Target, a DUF1801 domain-containing protein from Rhodobacterales: MRTLIKSVAQADPTIGSVREERAWGQPSFRTPHKGIGTAVRLGRSKSGIPHLYVHCQTTLIADFRAKWGDDFAYDGNRGLAVTDPNDPRIADFIHSVLSYRLR

Starting minibinder, 83 residues: SMLAIFVEKYFKFFGYDDQLEEYQKLVQVIEQNPQIKAAAEQQAAQLLQRLEGLKGSNLEAYEKLEKEGEAFLQDLRRRYYHG

Structure prediction before any mutation:
């Protein structure tokens, strides 16, 4: 997931890169400029399933759910379960996070 | 207590539920010392008021409070919880 997040940022020159930090011991990725995107955090559910987490105040999960419905599993308005990181819709979700404030 | 309420709401709101049990134990340790409890309660009440007042606020305000809450709670753990 870390490599995918970095590659998504590098593929779009308006994003360019990500800044990696920790939030409660979890890797967190932000755009280098506040006006581009928002944070994505790497975590696991209580059952150990890898998730992408975003701030629950964003529309990112709701927008993704509106497109793909039950094709994916969600954690409220903050989490997207990742069972197949090679699914191009996961890369598209990451791009939406990293370009969130450009919308 | 305000500290107990803040701990529960903070971790659930920002999605760090895996931290909740450990920090509830820290709250119990702090509540056994009235001097420490009084100081922690005051700061927790201020942070809790900000958290509850964030409805409809911009995303930057949420991000700032998340970081300040992490700094506050980790400082309490570092200073008062050695188990």
């Amino acid at each position: 997931m870390r490599t995918l997040i970095k590659s998504v940022a590098q593929a779009d020159p308006t994003i360019g890169s990500v800044r990696e930090e920790r939030a409660w011991g979890q890797p967190s990725f932000r755009t280098p400029h506040k006006g581009i995107g928002t944070a994505v955090r790497l975590g696991r559910s209580k059952s150990g399933i890898p998730h992408l987490y975003v701030h629950c105040q964003t529309t990112l999960i709701a927008d993704f759910r509106a497109k793909w419905g039950d094709d994916f599993a969600y954690d409220g308005n903050r989490g997207l379960a990742v069972t197949d990181p090679n699914d191009p819709r996961i890369a598209d979700f990451i791009h939406s996070v990293l370009s969130y404030r450009l919308r | 207590s305000m500290l107990a309420i803040f701990v529960e709401k903070y971790f659930k709101f920002f999605g760090y539920d895996d931290q909740l049990e450990e920090y509830q134990k820290l709250v119990q340790v702090i509540e056994q010392n009235p001097q420490i409890k009084a100081a922690a309660e005051q700061q927790a009440a201020q942070l809790l008021q900000r958290l509850e007042g964030l409805k409809g606020s911009n995303l930057e305000a949420y991000e700032k409070l998340e970081k300040e809450g992490e700094a506050f709670l980790q400082d309490l753990r570092r200073r008062y919880y050695h188990g």

The site centres on target loop residue Trp24, surrounded by binder Tyr10, Phe11, Tyr16, Gln19, Tyr23, Glu70, Leu73 and Gln74. Target Arg41 and Arg78 hydrogen-bond to the binder's backbone where helix 1 ends, and binder helix 4 runs past target His55, Gln57, Thr58 and Arg101.

Structures and binding outcomes alike are predictions, with no experiments behind them. Each variant swaps binder residues in the reference, the best design so far, and only swaps that improve on it are carried forward.

## Variant 1

One would expect Tyr10 to Trp with Glu66 to His to bind far more weakly than the reference. In helix 1, Tyr10 packs against and hydrogen-bonds to target Trp24, while Glu66 in helix 4 only grazes target His55. The variant has no reliable pose, so a poor fit for the bulkier indole is only a guess.

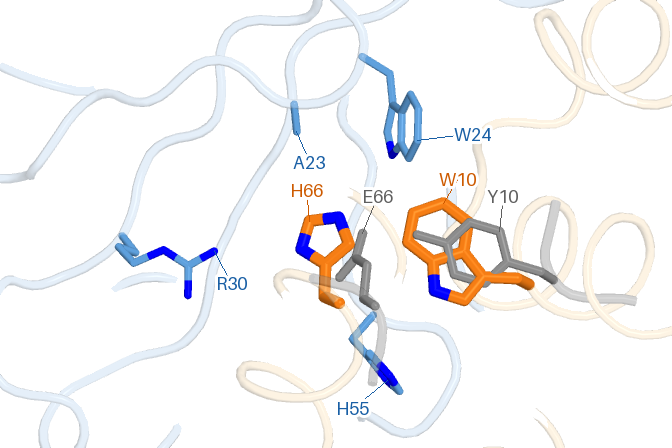
Tyr10 to Trp and Glu66 to His near target Trp24 and His55, with old side chains gray, new ones orange and target residues blue. Here and below, any dashes link polar atoms that lie close in one sampled model; the discussion ignores those that don't recur across predictions.

## Variant 2

The binder is altered by Tyr16 to Ser and Tyr62 to His. Its predicted grip loosens greatly. Loop residue Tyr16 lies against target Ala23, Trp24 and Arg41, hydrogen-bonding to the arginine; Tyr62 in helix 4 meets target Gln57. No dependable complex emerges, perhaps because serine cannot span the surface Tyr16 covers.

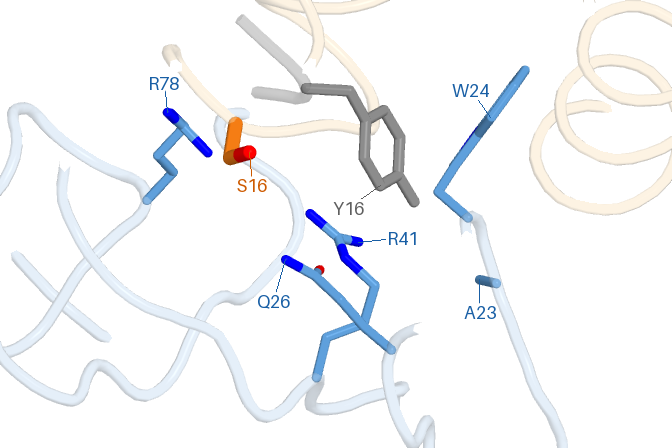
Tyr16 to Ser beside target Ala23, Trp24 and Arg41.

## Variant 3

For Phe11 to Trp with Tyr16 to Glu, we'd expect binding much weaker than the reference's. Both original rings touch target Trp24, and their replacements cannot be placed with confidence. Glutamate could in principle pair with target Arg41, but offers little surface for an indole.

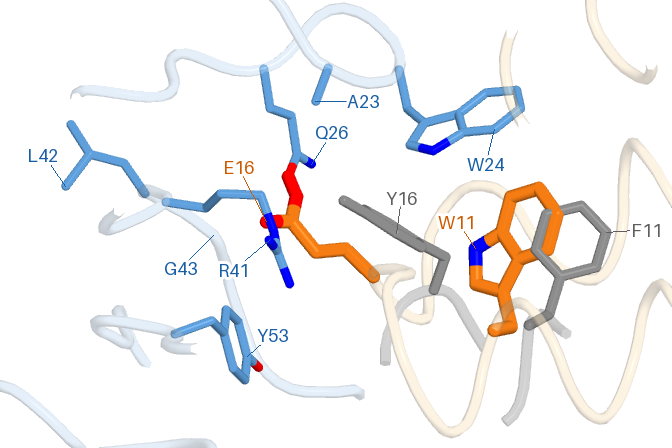
Tyr16 to Glu and Phe11 to Trp near target Trp24 and Arg41.

## Variant 4

One would expect Lys12 to Glu with Tyr16 to Leu to bind far more weakly. Lys12 in helix 1 bonds to target Arg78 through its backbone, which glutamate could also do. Leucine lacks the ring and hydroxyl of Tyr16, making it the likelier culprit, though the new pose is uncertain.

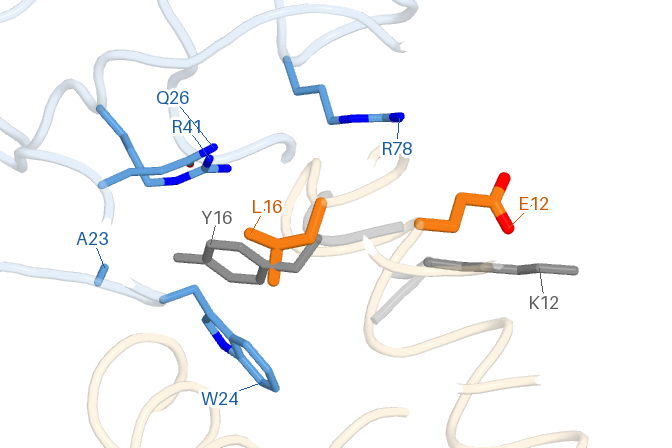
Tyr16 to Leu and Lys12 to Glu near target Trp24, Arg41 and Arg78.

## Variant 5

The swaps are Phe14 to Glu and Glu60 to Asp. The modelled grip loosens. In helix 4, Asp60 forms a salt bridge with target Arg101, which Glu60 hardly reaches. However, position 14 keeps its backbone bond to target Arg41 while losing that to target Arg78, and binder Phe13 and Gly15 lose their bonds to these arginines. Removing the ring may unsettle the end of helix 1.

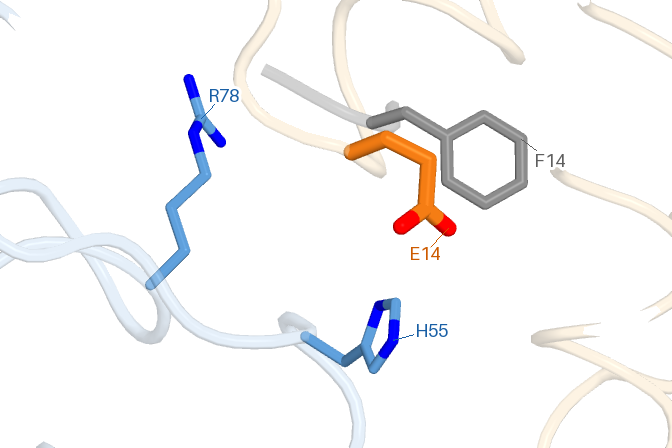
Phe14 to Glu with target His55 and Arg78.

## Variant 6

For Asn58 to Ile with Leu73 to Ile, we'd expect much weaker binding. Loop residue Asn58 has no lasting target contact, whereas Leu73 rests against target Trp24. The variant finds no convincing pose. Beta-branching might disturb helix 4 packing, or the loop might need its asparagine.

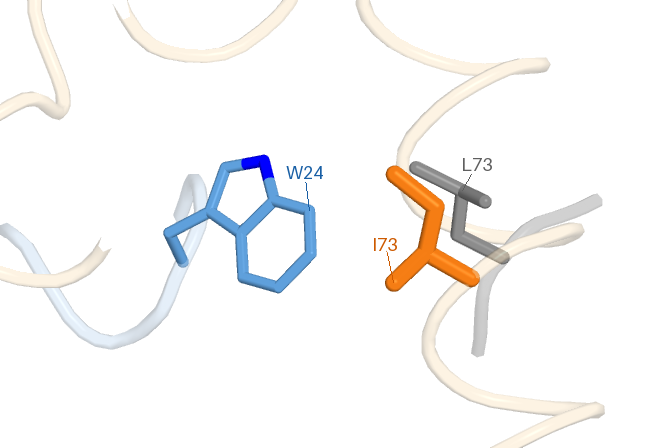
Leu73 to Ile beside target Trp24.

## Variant 7

One would expect Tyr16 to Thr with Gln74 to Phe to bind far less tightly. Both original residues flank target Trp24, Gln74 from helix 4. The new contacts are unresolved, but a ring at 74 apparently cannot make up for one removed at 16.

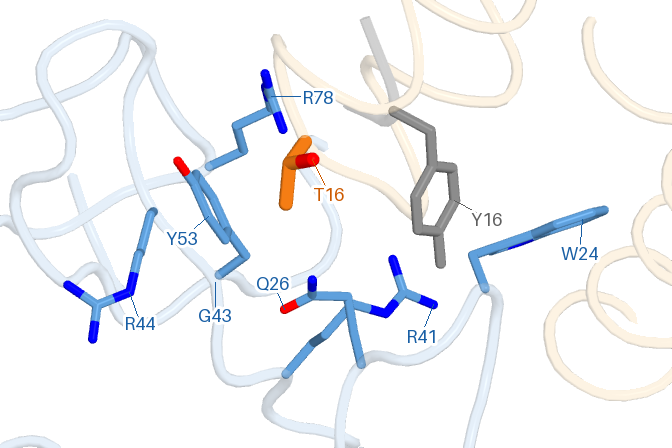
Tyr16 to Thr near target Trp24, Gln26 and Arg41.

## Variant 8

The binder takes Phe14 to Tyr and Gln74 to Lys. Its predicted grip tightens, and this becomes the reference. Tyr14 stays aromatic and keeps the backbone bond to target Arg41, though not to target Arg78. Lys74 lies against target Trp24, as glutamine does. Binder Tyr62 gains contact with target His55, while binder Gly15 loses its bond to Arg41. These mixed changes do not clearly explain the gain.

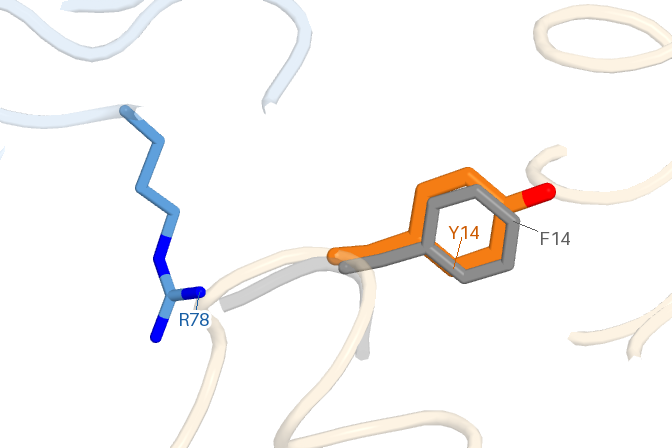
Phe14 to Tyr beside target Arg78.

## Variant 9

For Glu60 to Asp with Tyr62 to Val, we'd expect binding far stronger than the reference's, and both swaps are kept. Glu60 only brushes target Lys34, whereas the shorter Asp60 pairs with the positive charge of target Arg101. Val62 keeps contact with target His55 and trades target Cys56 for Gln57. Binder Tyr14 now packs against His55, and binder Glu66 hydrogen-bonds to it.

The smaller valine may let its neighbours settle around the histidine. The same salt bridge appears in variant 5, so it does not guarantee a gain.

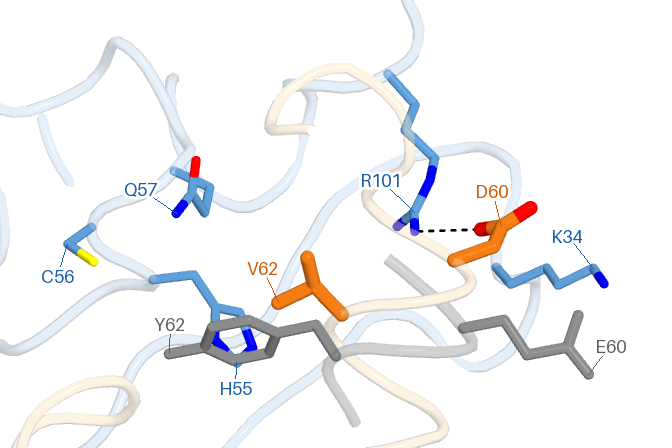
Tyr62 to Val and Glu60 to Asp near target His55, Gln57 and Arg101.

## Variant 10

One would expect Tyr14 to Gln with Tyr16 to Leu to bind far more weakly than the new reference. The swaps remove rings that cover target His55 and Trp24, respectively, from residues that both bond to target Arg41. No trustworthy pose remains, plausibly for want of that aromatic packing.

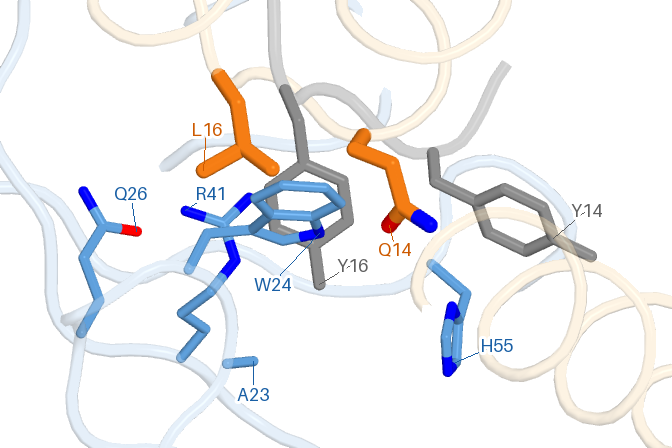
Tyr16 to Leu and Tyr14 to Gln near target Trp24, Arg41 and His55.

## Variant 11

Helix 4 is altered by Leu59 to Phe and Glu70 to Asn. The computed grip loosens sharply. Leu59 nestles among target His55, Thr58, Tyr100 and Arg101, while Glu70 touches target Trp24 and bonds to its backbone. Phenylalanine may be too bulky or asparagine too short; there is no firm pose to tell.

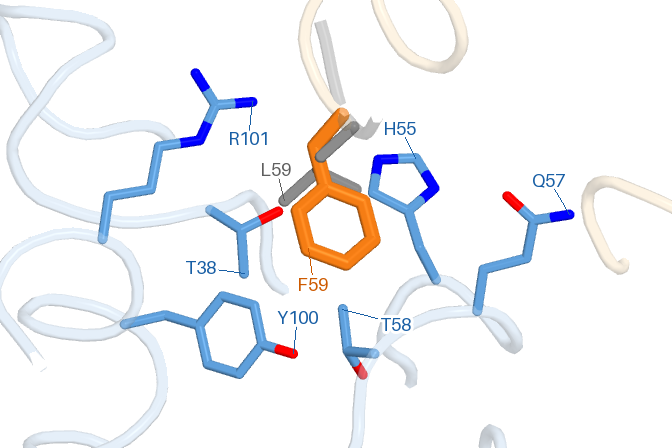
Leu59 to Phe among target His55, Thr58, Tyr100 and Arg101.

## Variant 12

For Tyr16 to Met with Tyr23 to Phe, we'd expect much weaker binding. Tyr23 in helix 2 borders target Trp24, and phenylalanine preserves its ring. Although the complex is poorly defined, suspicion falls more on methionine, which is unlikely to reproduce the bond from Tyr16 to target Arg41.

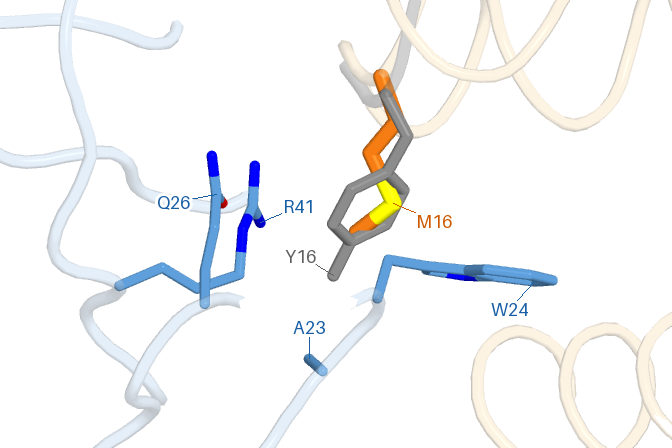
Tyr16 to Met beside target Ala23, Trp24 and Arg41.

## Variant 13

One would expect Tyr23 to Lys with Leu59 to Phe to bind far more weakly. A flexible, charged chain replaces a ring beside target Trp24, and the binder cannot be reliably positioned. Phe59 is shared with variant 11, which suggests crowding near target His55 without proving it.

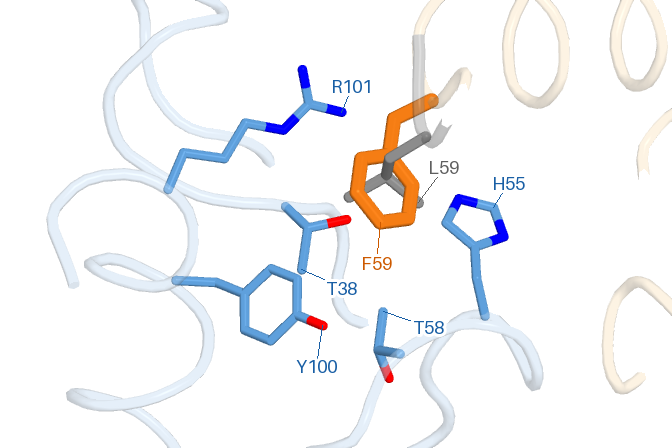
Leu59 to Phe near target Thr38, His55 and Tyr100.

## Variant 14

The binder's loops are altered by Gly15 to Gln and Gly56 to Asn. Its predicted grip loosens greatly. Gln15 turns a marginal contact with target Arg78 into packing and hydrogen bonds, while Asn56 loses glycine's faint touch on target Gln57. Binder Lys12 loses its bond to Arg78, and binder Glu63 its packing against target His55. The glycines may permit backbone shapes worth more than the added contacts.

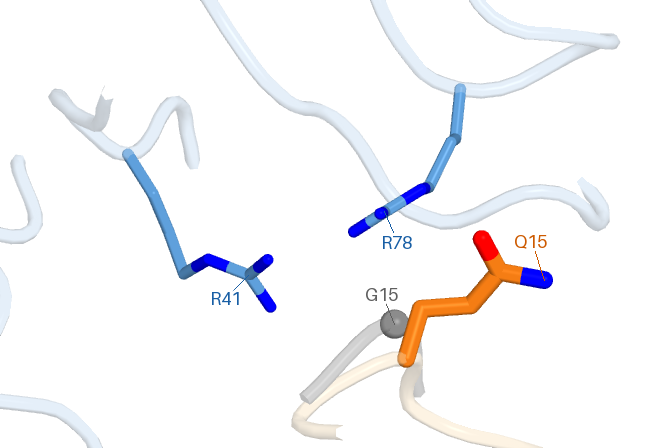
Gly15 to Gln with target Arg41 and Arg78.

## Variant 15

For Tyr16 to Val with Gln19 to Val, we'd expect far weaker binding. Both valines still touch target Trp24, Val19 from helix 2, and binder Gly15 regains its backbone bond to target Arg41. Position 16, however, no longer reaches target Ala23 or Arg41, suggesting that touching the tryptophan is only part of the tyrosine's job.

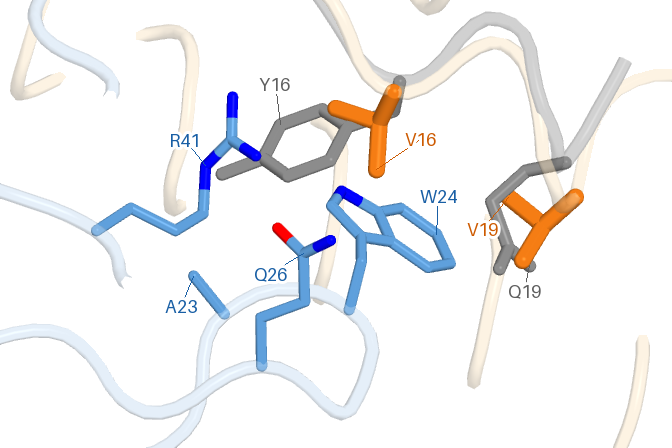
Tyr16 to Val and Gln19 to Val near target Ala23, Trp24 and Arg41.

## Variant 16

One would expect Phe11 to Asp with Asp60 to Gln to bind much more weakly. The first puts a charge where a ring meets target Trp24; the second removes the charge paired with target Arg101. Either could explain why no credible pose results.

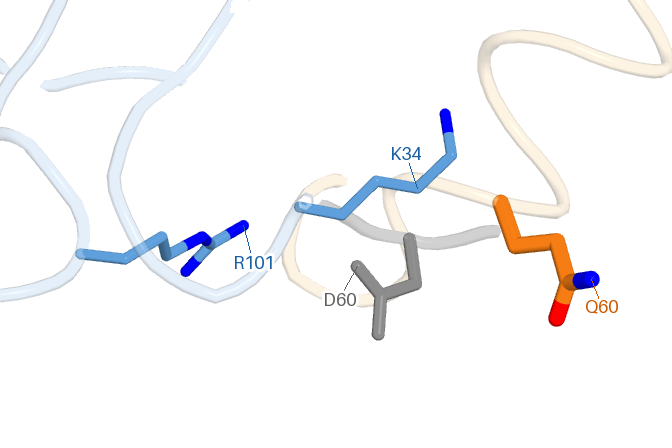
Asp60 to Gln with target Lys34 and Arg101.

## Variant 17

The swaps are Glu63 to Pro and Lys74 to Leu. The modelled grip loosens greatly. Leu74 still meets target Trp24, but Pro63 gives up the hydrogen bond to target Thr38 and the salt bridge with target Arg101, and only skims target His55. Binder Leu59 and Glu66 also lose hold of His55, and Leu59 of target Thr58, consistent with proline distorting helix 4.

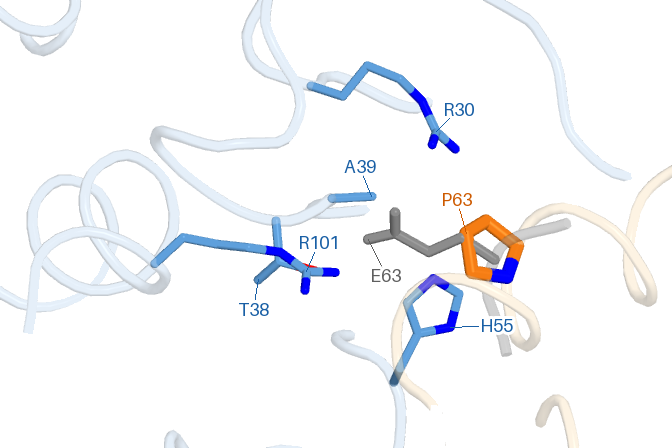
Glu63 to Pro near target Thr38, His55 and Arg101.

## What the target wants

The best design is variant 9, carrying Phe14 to Tyr, Glu60 to Asp, Tyr62 to Val and Gln74 to Lys. Its interface is confidently modelled, and it is predicted to bind far better than the start.

Final sequence: SMLAIFVEKYFKFYGYDDQLEEYQKLVQVIEQNPQIKAAAEQQAAQLLQRLEGLKGSNLDAVEKLEKEGEAFLKDLRRRYYHG

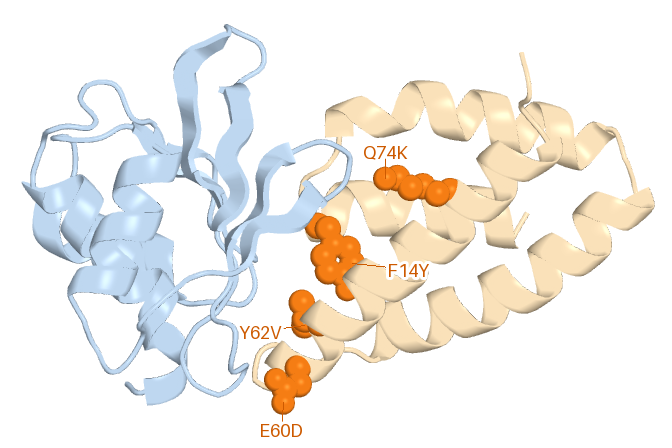
The final complex, with the target pale blue, the binder pale orange and changed side chains as orange spheres.

The predictions favor enclosing target Trp24 with binder aromatics at 10, 11, 16 and 23, supported by Gln19, Glu70, Leu73 and Lys74. Tyrosine suits position 16 because it also reaches target Ala23 and Arg41. The backbone at the end of helix 1 should stay available to target Arg41 and Arg78.

Around target His55, they favor binder Tyr14, aliphatic side chains at 59 and 62, and a hydrogen-bonding Glu66, with acidic residues at 60 and 63 facing target Arg101.

They disfavor replacing binder Tyr16, putting charges in place of rings at 11, 14 or 23, enlarging Leu59, replacing the glycines at 15 and 56, and placing proline at 63. Because every swap comes paired with another, these single-position preferences remain inferences.